Student: One residue of this target catches my eye: a glutamate on a helix, with leucines, an alanine and a phenylalanine close by, so a charge sits among mostly greasy neighbours. The target is the PucR C-terminal helix-turn-helix domain-containing protein from Streptomycetaceae, and the binder is an antibody Fv. Here are the sequences.
Target: MTPVHAEVPPVPAGQPGAEVLLDTLRTWLALHGSWDRTATALAIHRNTVRHRLARVADLLGVDLQDPGVRMELWFALEWLSP
Starting design, heavy and light chains: VH: QVQLQESGPGLVKPSETLSLTCTVSGGSISSGGYYWGWIRQPPGKGLEWIGSIYNSENTSYNPSLKSRVTISVDTSKNQFSLKMNSMTAADTAVYYCARIHVQRLGSLSFHTLLAFDYWGQGTLVTVSS VL: QSALTQPPSVSGAPGQRVAISCTGSSANNLGRYSVHWYQQLPRTAPKLLIYGNSKRPSGVPDRFSGSQSGTSASLVITGLQPEDEADYFCQSPGGFSTPPVFGTGTKVTVL

Co-folded model of the target and the binder:
Amino acid sequence: MTPVHAEVPPVPAGQPGAEVLLDTLRTWLALHGSWDRTATALAIHRNTVRHRLARVADLLGVDLQDPGVRMELWFALEWLSP
Amino acid sequence: QVQLQESGPGLVKPSETLSLTCTVSGGSISSGGYYWGWIRQPPGKGLEWIGSIYNSENTSYNPSLKSRVTISVDTSKNQFSLKMNSMTAADTAVYYCARIHVQRLGSLSFHTLLAFDYWGQGTLVTVSS
Amino acid sequence: QSALTQPPSVSGAPGQRVAISCTGSSANNLGRYSVHWYQQLPRTAPKLLIYGNSKRPSGVPDRFSGSQSGTSASLVITGLQPEDEADYFCQSPGGFSTPPVFGTGTKVTVL
Repeated sequence: MTPVHAEVPPVPAGQPGAEVLLDTLRTWLALHGSWDRTATALAIHRNTVRHRLARVADLLGVDLQDPGVRMELWFALEWLSP
Repeated sequence: QVQLQESGPGLVKPSETLSLTCTVSGGSISSGGYYWGWIRQPPGKGLEWIGSIYNSENTSYNPSLKSRVTISVDTSKNQFSLKMNSMTAADTAVYYCARIHVQRLGSLSFHTLLAFDYWGQGTLVTVSS
Repeated sequence: QSALTQPPSVSGAPGQRVAISCTGSSANNLGRYSVHWYQQLPRTAPKLLIYGNSKRPSGVPDRFSGSQSGTSASLVITGLQPEDEADYFCQSPGGFSTPPVFGTGTKVTVL
């Protein structure tokens, strides 16, 4: 039988909750990686901030604690700002 | 399933231009959402990324090769191509085309992962006088 | 720009475990982005084996696993089989100012 090709599962551009994740990421970056200040600014629990950012890190395959990653993400988010 | 196949000459004279074409079947280059790339491997050595193209227009090249490399797409033939000028013996290698999987979050223009998930079989290009 | 460093070779008997290391030339190469792994059987094209540090594409057996910590990544093969004899390459996807880069390659020999 024909071997199955190894394939990376696609991630659609419009996945559910993307806007919420992006807003959380933007706020957290703007507040210098502060979990507590981000939670306050968004009126949510700090654990929710942590879970959303962990989701971002997993989806993108990056280390959000890396200063270079933060810089690149900030540039990308500023490119999308209205 | 997506398949890629390289075609082009196996022998190129020094100083001349290499021209290779990758034909994609089982998927469409014009549908977007993937990078399409060229990688080479000198005999018995490692892999070197040459360049990639995204959505038929956005190219990115290895800085060491950029001055002599051009990648383009022909959507009507579902093909993408590599041109490399000023070939030398150091350019003798197996040349691969590949599809590059992209991760992103929503509409954010921050493309990550960039894993080469489908490869052509490769074509040996020898540069000799 | 520097290639990712891998041992030139590793070996093991059938059924054993082997590990292949992949080390960047600086902390920013491997601590920042996910690492991918490719298997290249003799005279064939590379095949994606592990992506995103530890994820397996469909069709890849679960005896292959990957991990990343600090400036290093590792590919582990458990239950080593004769068909696993191949070259293995790690890859960093690169970043804002750096191109994708492959590791130097590791030949796995099954004794």

Tutor: That glutamate is the target's Glu72. I number residues sequentially along each chain as shown, not by an antibody scheme. Every structure and every verdict here is a model's computed opinion of the interface, and none of it has been measured at the bench. In the starting design, the heavy chain's long CDR-H3 lies over the helices, with Leu105, Leu108 and Phe110 on the target's greasy residues. The light chain covers the loop around the target's Gly61 to Asp66 and also reaches Glu72. Each step is compared with the working design, which changes only when a variant ranks higher.

Student: The first step is heavy-chain Arg104→Leu/Tyr118→Val, both in CDR-H3. How does it compare with the starting design?

Tutor: It ranks about level, so the starting design stays the working design. Tyr118 packs on the target's His5 and Glu7 and hydrogen-bonds to Glu7; Val118 keeps no steady contact. Arg104 only grazes the target's Val11 and Leu60, and Leu104 has no lasting contact either. Light-chain Phe96 picks up packing on the target's Phe75 and Leu80, which may offset the loss.

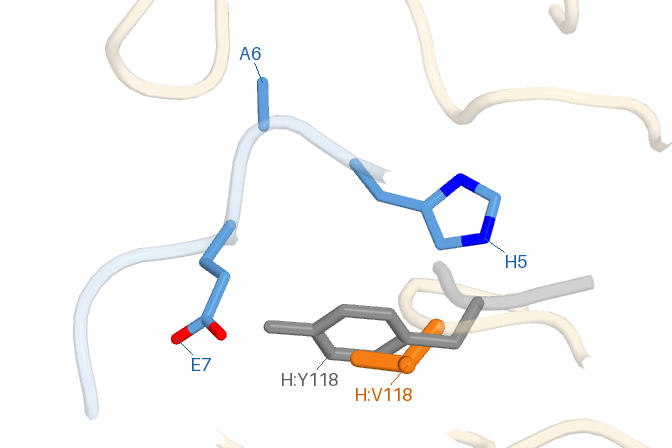
Heavy-chain Tyr118→Val, with the target's His5, Ala6 and Glu7; the old side chain is gray, the new one orange and the target's residues blue. Dashes in these pictures mark polar contacts in a single prediction; some don't hold up in repeat predictions, and the text doesn't count them.

Student: Now light-chain Tyr33→Arg, in CDR-L1. Is a positive charge useful there?

Tutor: The swap underperforms in silico, and the working design is unchanged. Tyr33 packs on the target's Val62 and hydrogen-bonds to Glu72. With Arg33 the model can't settle on a reliable placement, so there are no new contacts to read. Opposite charge alone might have suggested a good match to Glu72. Perhaps a charged side chain suits Val62 poorly, but the contacts don't settle it.

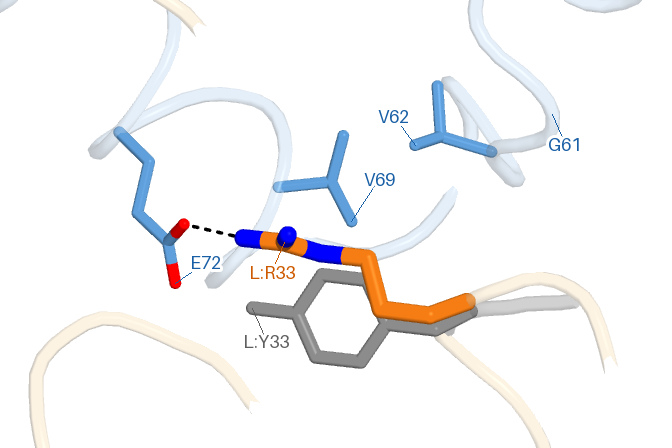
Light-chain Tyr33→Arg, with the target's Gly61, Val62, Val69 and Glu72.

Student: What about heavy-chain Leu105→Thr/light-chain Gly95→Asn, one swap in CDR-H3 and one in CDR-L3?

Tutor: Predicted affinity is far lower, and the pair is dropped. Leu105 packs on the target's Ala18, Leu21, Leu22 and Val56, a wholly nonpolar set. Gly95 merely brushes Glu72. The model gives no trustworthy pose for the variant. Threonine is smaller and more polar than leucine, so a poorer fit to that greasy pocket is a likely contributor, but the two swaps were never separated.

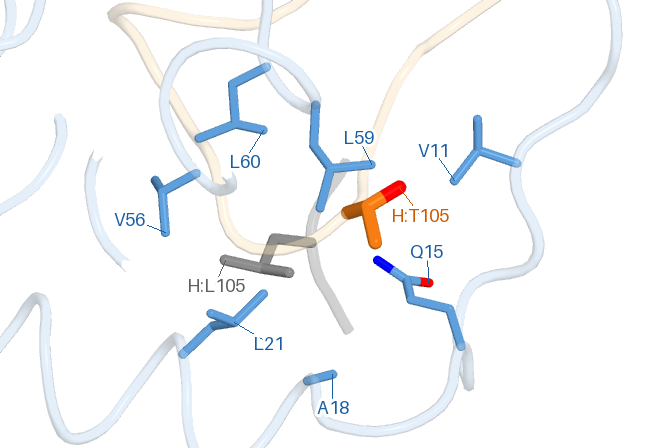
Heavy-chain Leu105→Thr, the variant laid onto the earlier design's pose, with the target's Val11, Gln15, Ala18, Leu21, Val56, Leu59 and Leu60.

Student: Next, heavy-chain Tyr118→His/light-chain Pro57→Tyr, in CDR-H3 and CDR-L2.

Tutor: There is no real change in rank, and the working design stays. His118 only skims the target's Glu7, where Tyr118 had packing and a hydrogen bond. On the light chain, Pro57 packs on the target's Ala6 and Glu7; Tyr57 packs on Glu7 and Val8 and hydrogen-bonds to the backbone of Ala6. One side loses contacts while the other gains them, which could be why the total hardly moves.

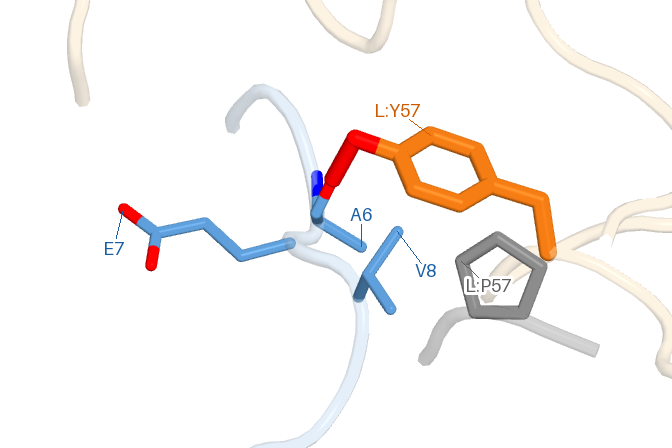
Light-chain Pro57→Tyr, with the target's Ala6, Glu7 and Val8.

Student: And heavy-chain Phe110→Leu/light-chain Ser34→Pro, in CDR-H3 and CDR-L1?

Tutor: This pair ranks lower than the working design, which carries on unchanged. Phe110 packs on the target's Leu60, Glu72, Leu73 and Ala76. Ser34 packs on the target's Gly61, and both its side chain and its backbone hydrogen-bond to that residue's backbone. Neither new residue has a dependable predicted position. Leucine is still greasy but smaller than phenylalanine, so it may fill the space less well; proline may be just as much to blame.

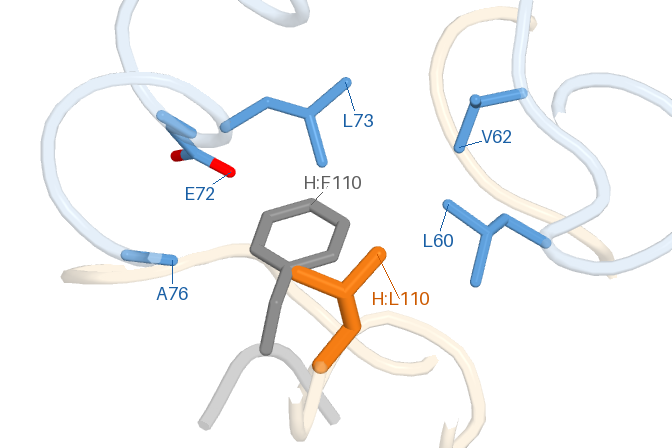
Heavy-chain Phe110→Leu, with the target's Leu60, Val62, Glu72, Leu73 and Ala76.

Student: Suppose light-chain Pro57→Tyr is made alone.

Tutor: It comes out about even, and isn't carried forward. Tyr57 packs on the target's His5, Ala6, Glu7 and Val8 and hydrogen-bonds to the backbone of Ala6, clearly more contact than Pro57 has. Yet predicted affinity doesn't rise. The contacts don't explain why. It is a useful caution: a longer contact list isn't the same as a better rank.

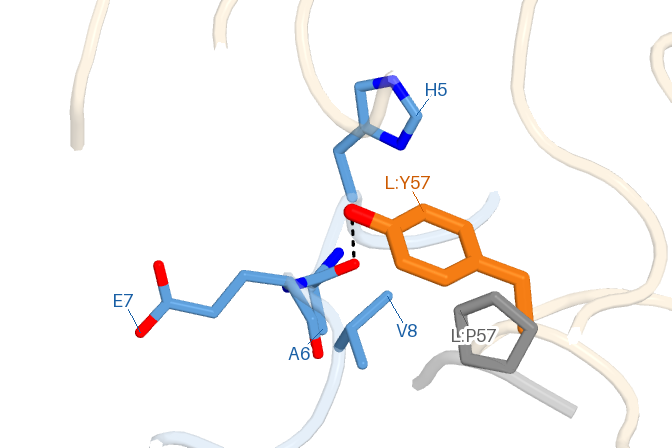
Light-chain Pro57→Tyr on its own, with the target's His5, Ala6, Glu7 and Val8.

Student: Light-chain Tyr51→Asn is in the framework, outside the CDR loops. Does it matter?

Tutor: It does, in the predictions: the variant ranks lower, and the working design holds. Tyr51 packs on the target's Val8 and Pro9. For Asn51 the model offers no pose worth reading. Asparagine is smaller and more polar, so it is probably a weaker partner for a valine and a proline.

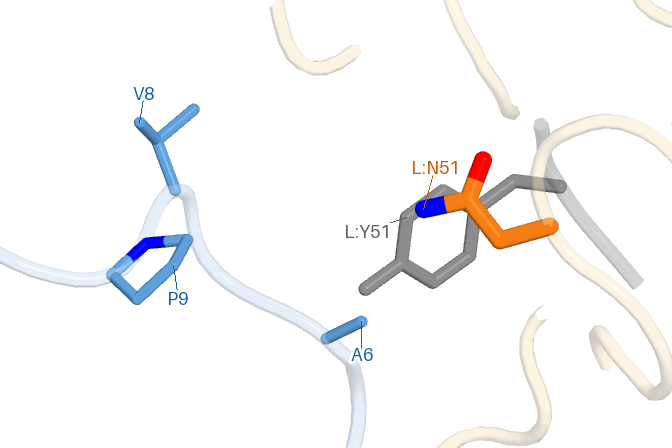
Light-chain Tyr51→Asn, with the target's Ala6, Val8 and Pro9.

Student: Here is heavy-chain Arg104→Val/Asp117→Arg, both in CDR-H3. One of them reverses a charge.

Tutor: The result is roughly a tie, so neither swap is kept. Asp117 has only marginal contact with the target's Ala6, Glu7 and Val8, while Arg117 forms a salt bridge with Glu7, as opposite charges can. Val104, like Arg104, scarcely meets the target. But the whole pose shifts: heavy-chain Gln103 leaves the target's Val11, and light-chain Tyr51 and Pro57 leave Pro9 and Ala6. Those losses may cancel the new salt bridge.

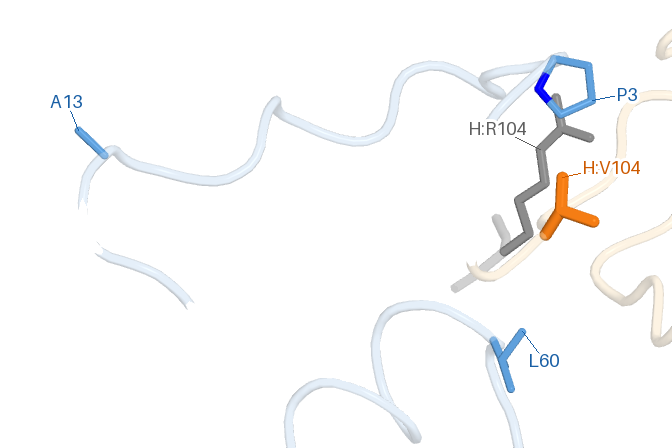
Heavy-chain Arg104→Val, with the target's Pro3, Ala13 and Leu60.

Student: Heavy-chain Leu108→Ile, in CDR-H3, trades one greasy residue for another of the same size. Can that register at all?

Tutor: It outperforms the working design in silico by a large margin, and becomes the new working design. Leu108 packs on the target's Leu22, Ala76, Leu77 and Leu80; Ile108 packs on Leu22, Leu77 and Ser81. Around it, heavy-chain Phe110 adds the target's Leu25, Gln103 adds Leu60 and light-chain Phe96 adds Phe75. Some contacts go too, including the hydrogen bond from heavy-chain Tyr118 to Glu7. Isoleucine keeps the nonpolar character but has a different shape, which may let the neighbours settle better. The contacts alone don't account for so large a gain.

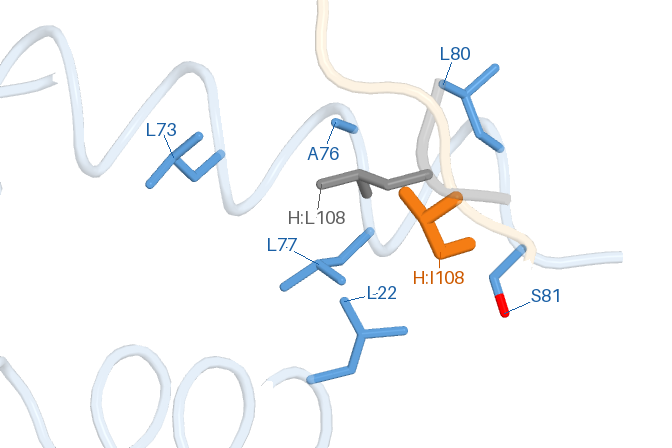
Heavy-chain Leu108→Ile, with the target's Leu22, Leu73, Ala76, Leu77, Leu80 and Ser81.

Student: With Ile108 in place, what does light-chain Tyr51→Leu do?

Tutor: It neither climbs nor falls noticeably, so Tyr51 stays. In this working design Tyr51 packs on the target's Val11 and Pro12, whereas Leu51 packs on Val8. Heavy-chain Gln103 loses its hydrogen bond to the backbone of the target's Leu59, but light-chain Pro57 regains Ala6. Set beside the lower-ranking asparagine, this suggests the position tolerates another nonpolar side chain.

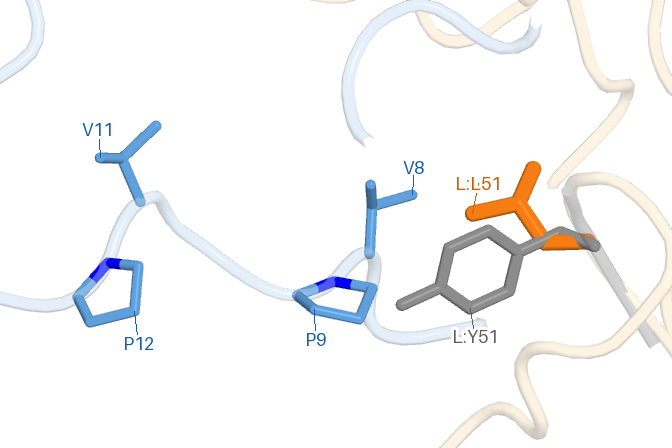
Light-chain Tyr51→Leu, with the target's Val8, Pro9, Val11 and Pro12.

Student: Consider heavy-chain Phe110→Gly/light-chain Arg32→Gly, in CDR-H3 and CDR-L1.

Tutor: Predicted affinity drops steeply, and the working design stands. Phe110 now packs on six target residues: Leu22, Leu25, Leu60, Leu73, Ala76 and Leu77. Arg32 forms a salt bridge with the target's Asp66, packs on Asp66 and Val69, and shares a backbone-to-backbone hydrogen bond with Asp63. The variant has no pose the model trusts. Glycine has no side chain to replace either the ring or the charge, though this step can't say which loss weighs more.

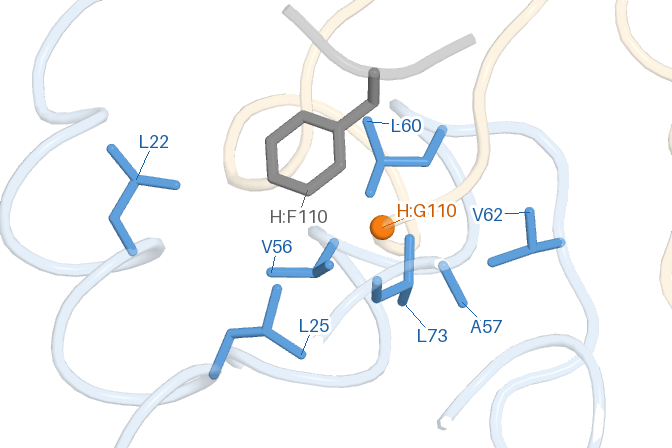
Heavy-chain Phe110→Gly, the variant laid onto the earlier design's pose, with the target's Leu22, Leu25, Val56, Ala57, Leu60, Val62 and Leu73.

Student: Then heavy-chain Ser107→Gly/light-chain Ser34→Tyr, again CDR-H3 and CDR-L1.

Tutor: This one ranks higher, and both swaps enter the working design. Ser107 scarcely meets the target's Glu19, and Gly107 has no steady contact. Tyr34 keeps the backbone-to-backbone hydrogen bond with the target's Gly61 and packs on both Gly61 and Val62, though the serine side chain's own hydrogen bond is gone. Light-chain Tyr33 gives up Val62. The larger aromatic side chain may cover more of this loop, but the swaps came together, so the credit stays shared.

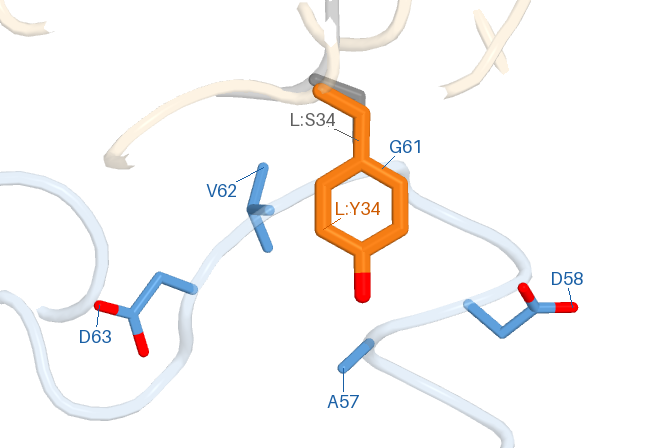
Light-chain Ser34→Tyr, with the target's Ala57, Asp58, Gly61, Val62 and Asp63.

Student: Light-chain Arg32→Asn tests that CDR-L1 position alone. How does it do?

Tutor: It underperforms in silico, and badly; Arg32 is retained. The salt bridge with the target's Asp66 disappears, along with the packing on Asp66 and Val69. Asn32 packs on Asp63 and has a backbone-to-backbone hydrogen bond with Val62 instead. Asparagine is polar but uncharged, so it can't replace arginine's attraction to an aspartate, which is the likeliest reason for the fall.

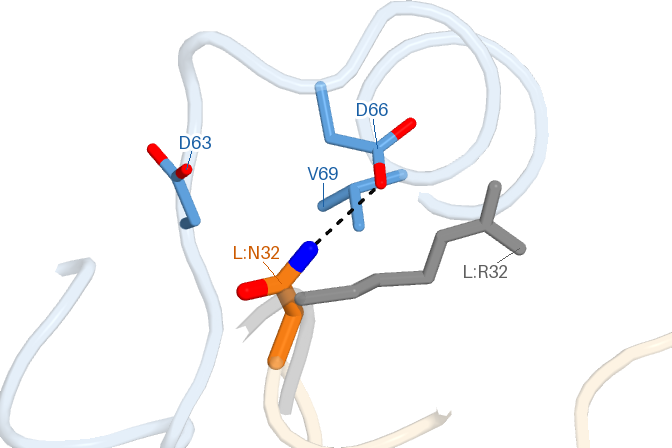
Light-chain Arg32→Asn, with the target's Asp63, Asp66 and Val69.

Student: What of heavy-chain Ser109→Pro, next to Ile108 in CDR-H3?

Tutor: The variant ranks higher and becomes the working design. Ser109 has only slight contact with the target's Ala76 and Leu80; Pro109 packs on Leu80, and its neighbour Ile108 gains Ala76. Proline is less polar than serine, which probably suits a leucine better. One feature looks unhelpful: heavy-chain Asp117 now lies close to the target's Glu7, and like charges repel.

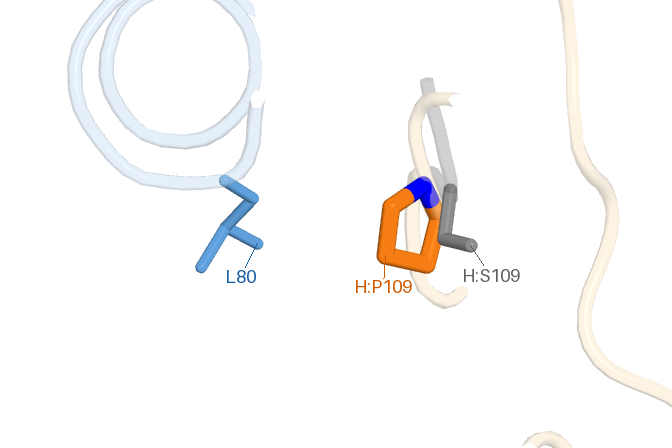
Heavy-chain Ser109→Pro, with the target's Leu80.

Student: And light-chain Ser58→Asn, in CDR-L2?

Tutor: Its rank is essentially unchanged, and Ser58 stays. Ser58 touches the target's Val4 and His5 only lightly, and Asn58 touches Ala6 just as lightly. Heavy-chain Gln1 loses its packing on His5. Exchanging one small polar residue for another at the margin seems to matter little.

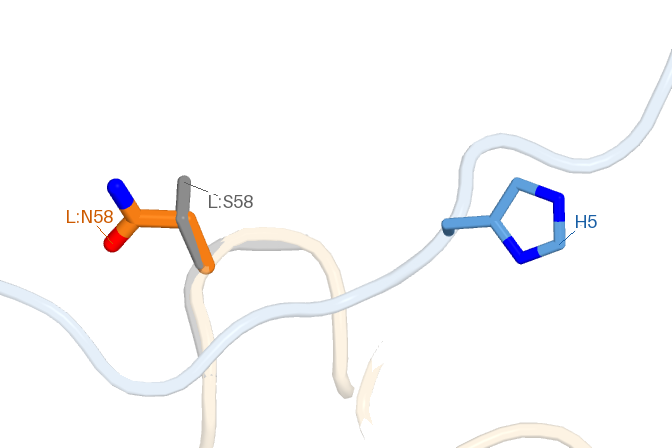
Light-chain Ser58→Asn, with the target's His5.

Student: So which design comes out on top, and what has changed from the start?

Tutor: The best is the one with heavy-chain Ser107→Gly/Leu108→Ile/Ser109→Pro and light-chain Ser34→Tyr. It ranks far higher than the starting design, and the model is confident of its interface, though whether it binds in reality is unknown.
Best design, heavy and light chains: VH: QVQLQESGPGLVKPSETLSLTCTVSGGSISSGGYYWGWIRQPPGKGLEWIGSIYNSENTSYNPSLKSRVTISVDTSKNQFSLKMNSMTAADTAVYYCARIHVQRLGGIPFHTLLAFDYWGQGTLVTVSS VL: QSALTQPPSVSGAPGQRVAISCTGSSANNLGRYYVHWYQQLPRTAPKLLIYGNSKRPSGVPDRFSGSQSGTSASLVITGLQPEDEADYFCQSPGGFSTPPVFGTGTKVTVL

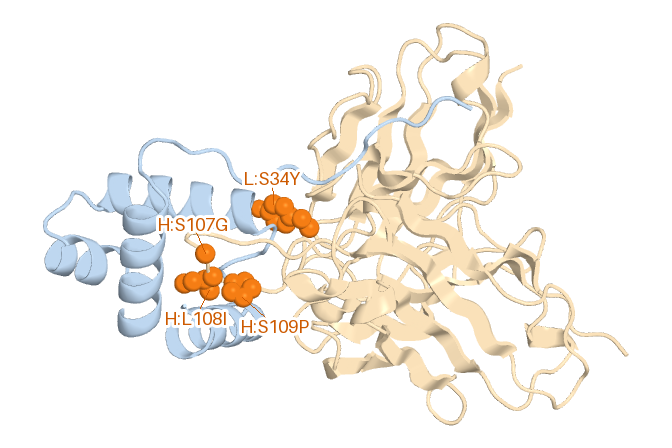
The whole final complex, with the target pale blue, the binder pale orange, and the side chains that differ from the start as orange spheres.

Student: What, then, does this target want from a binder?

Tutor: The predictions favor a greasy CDR-H3 over the helices. At heavy-chain 108 they prefer isoleucine to leucine, and at 109 proline to serine, beside the target's Ala76 and Leu80. Phe110 sits at the centre of the nonpolar patch; both replacements, leucine and glycine, rank lower, but each came with a light-chain swap. Leu105 looks similar, with the same doubt.

On the light chain, the clearest need is a positive charge at 32, facing the target's Asp66: asparagine alone costs a great deal. Position 33 favors tyrosine over arginine, despite the target's Glu72 nearby. Position 34 seems to welcome tyrosine against Gly61 and Val62, though that swap arrived with Ser107→Gly. Position 51 wants a nonpolar or aromatic residue, not asparagine.

Heavy-chain Arg99 and light-chain Lys55 form salt bridges with the target's Glu7 and Asp58. Their charges make sense, but no step tests them.

Heavy-chain 104 and 118 and light-chain 57 and 58 appear forgiving, so they offer little predicted leverage. What to avoid is polar or undersized residues against the greasy patch, loss of the charge at light-chain 32, and the assumption that an added contact must raise the rank.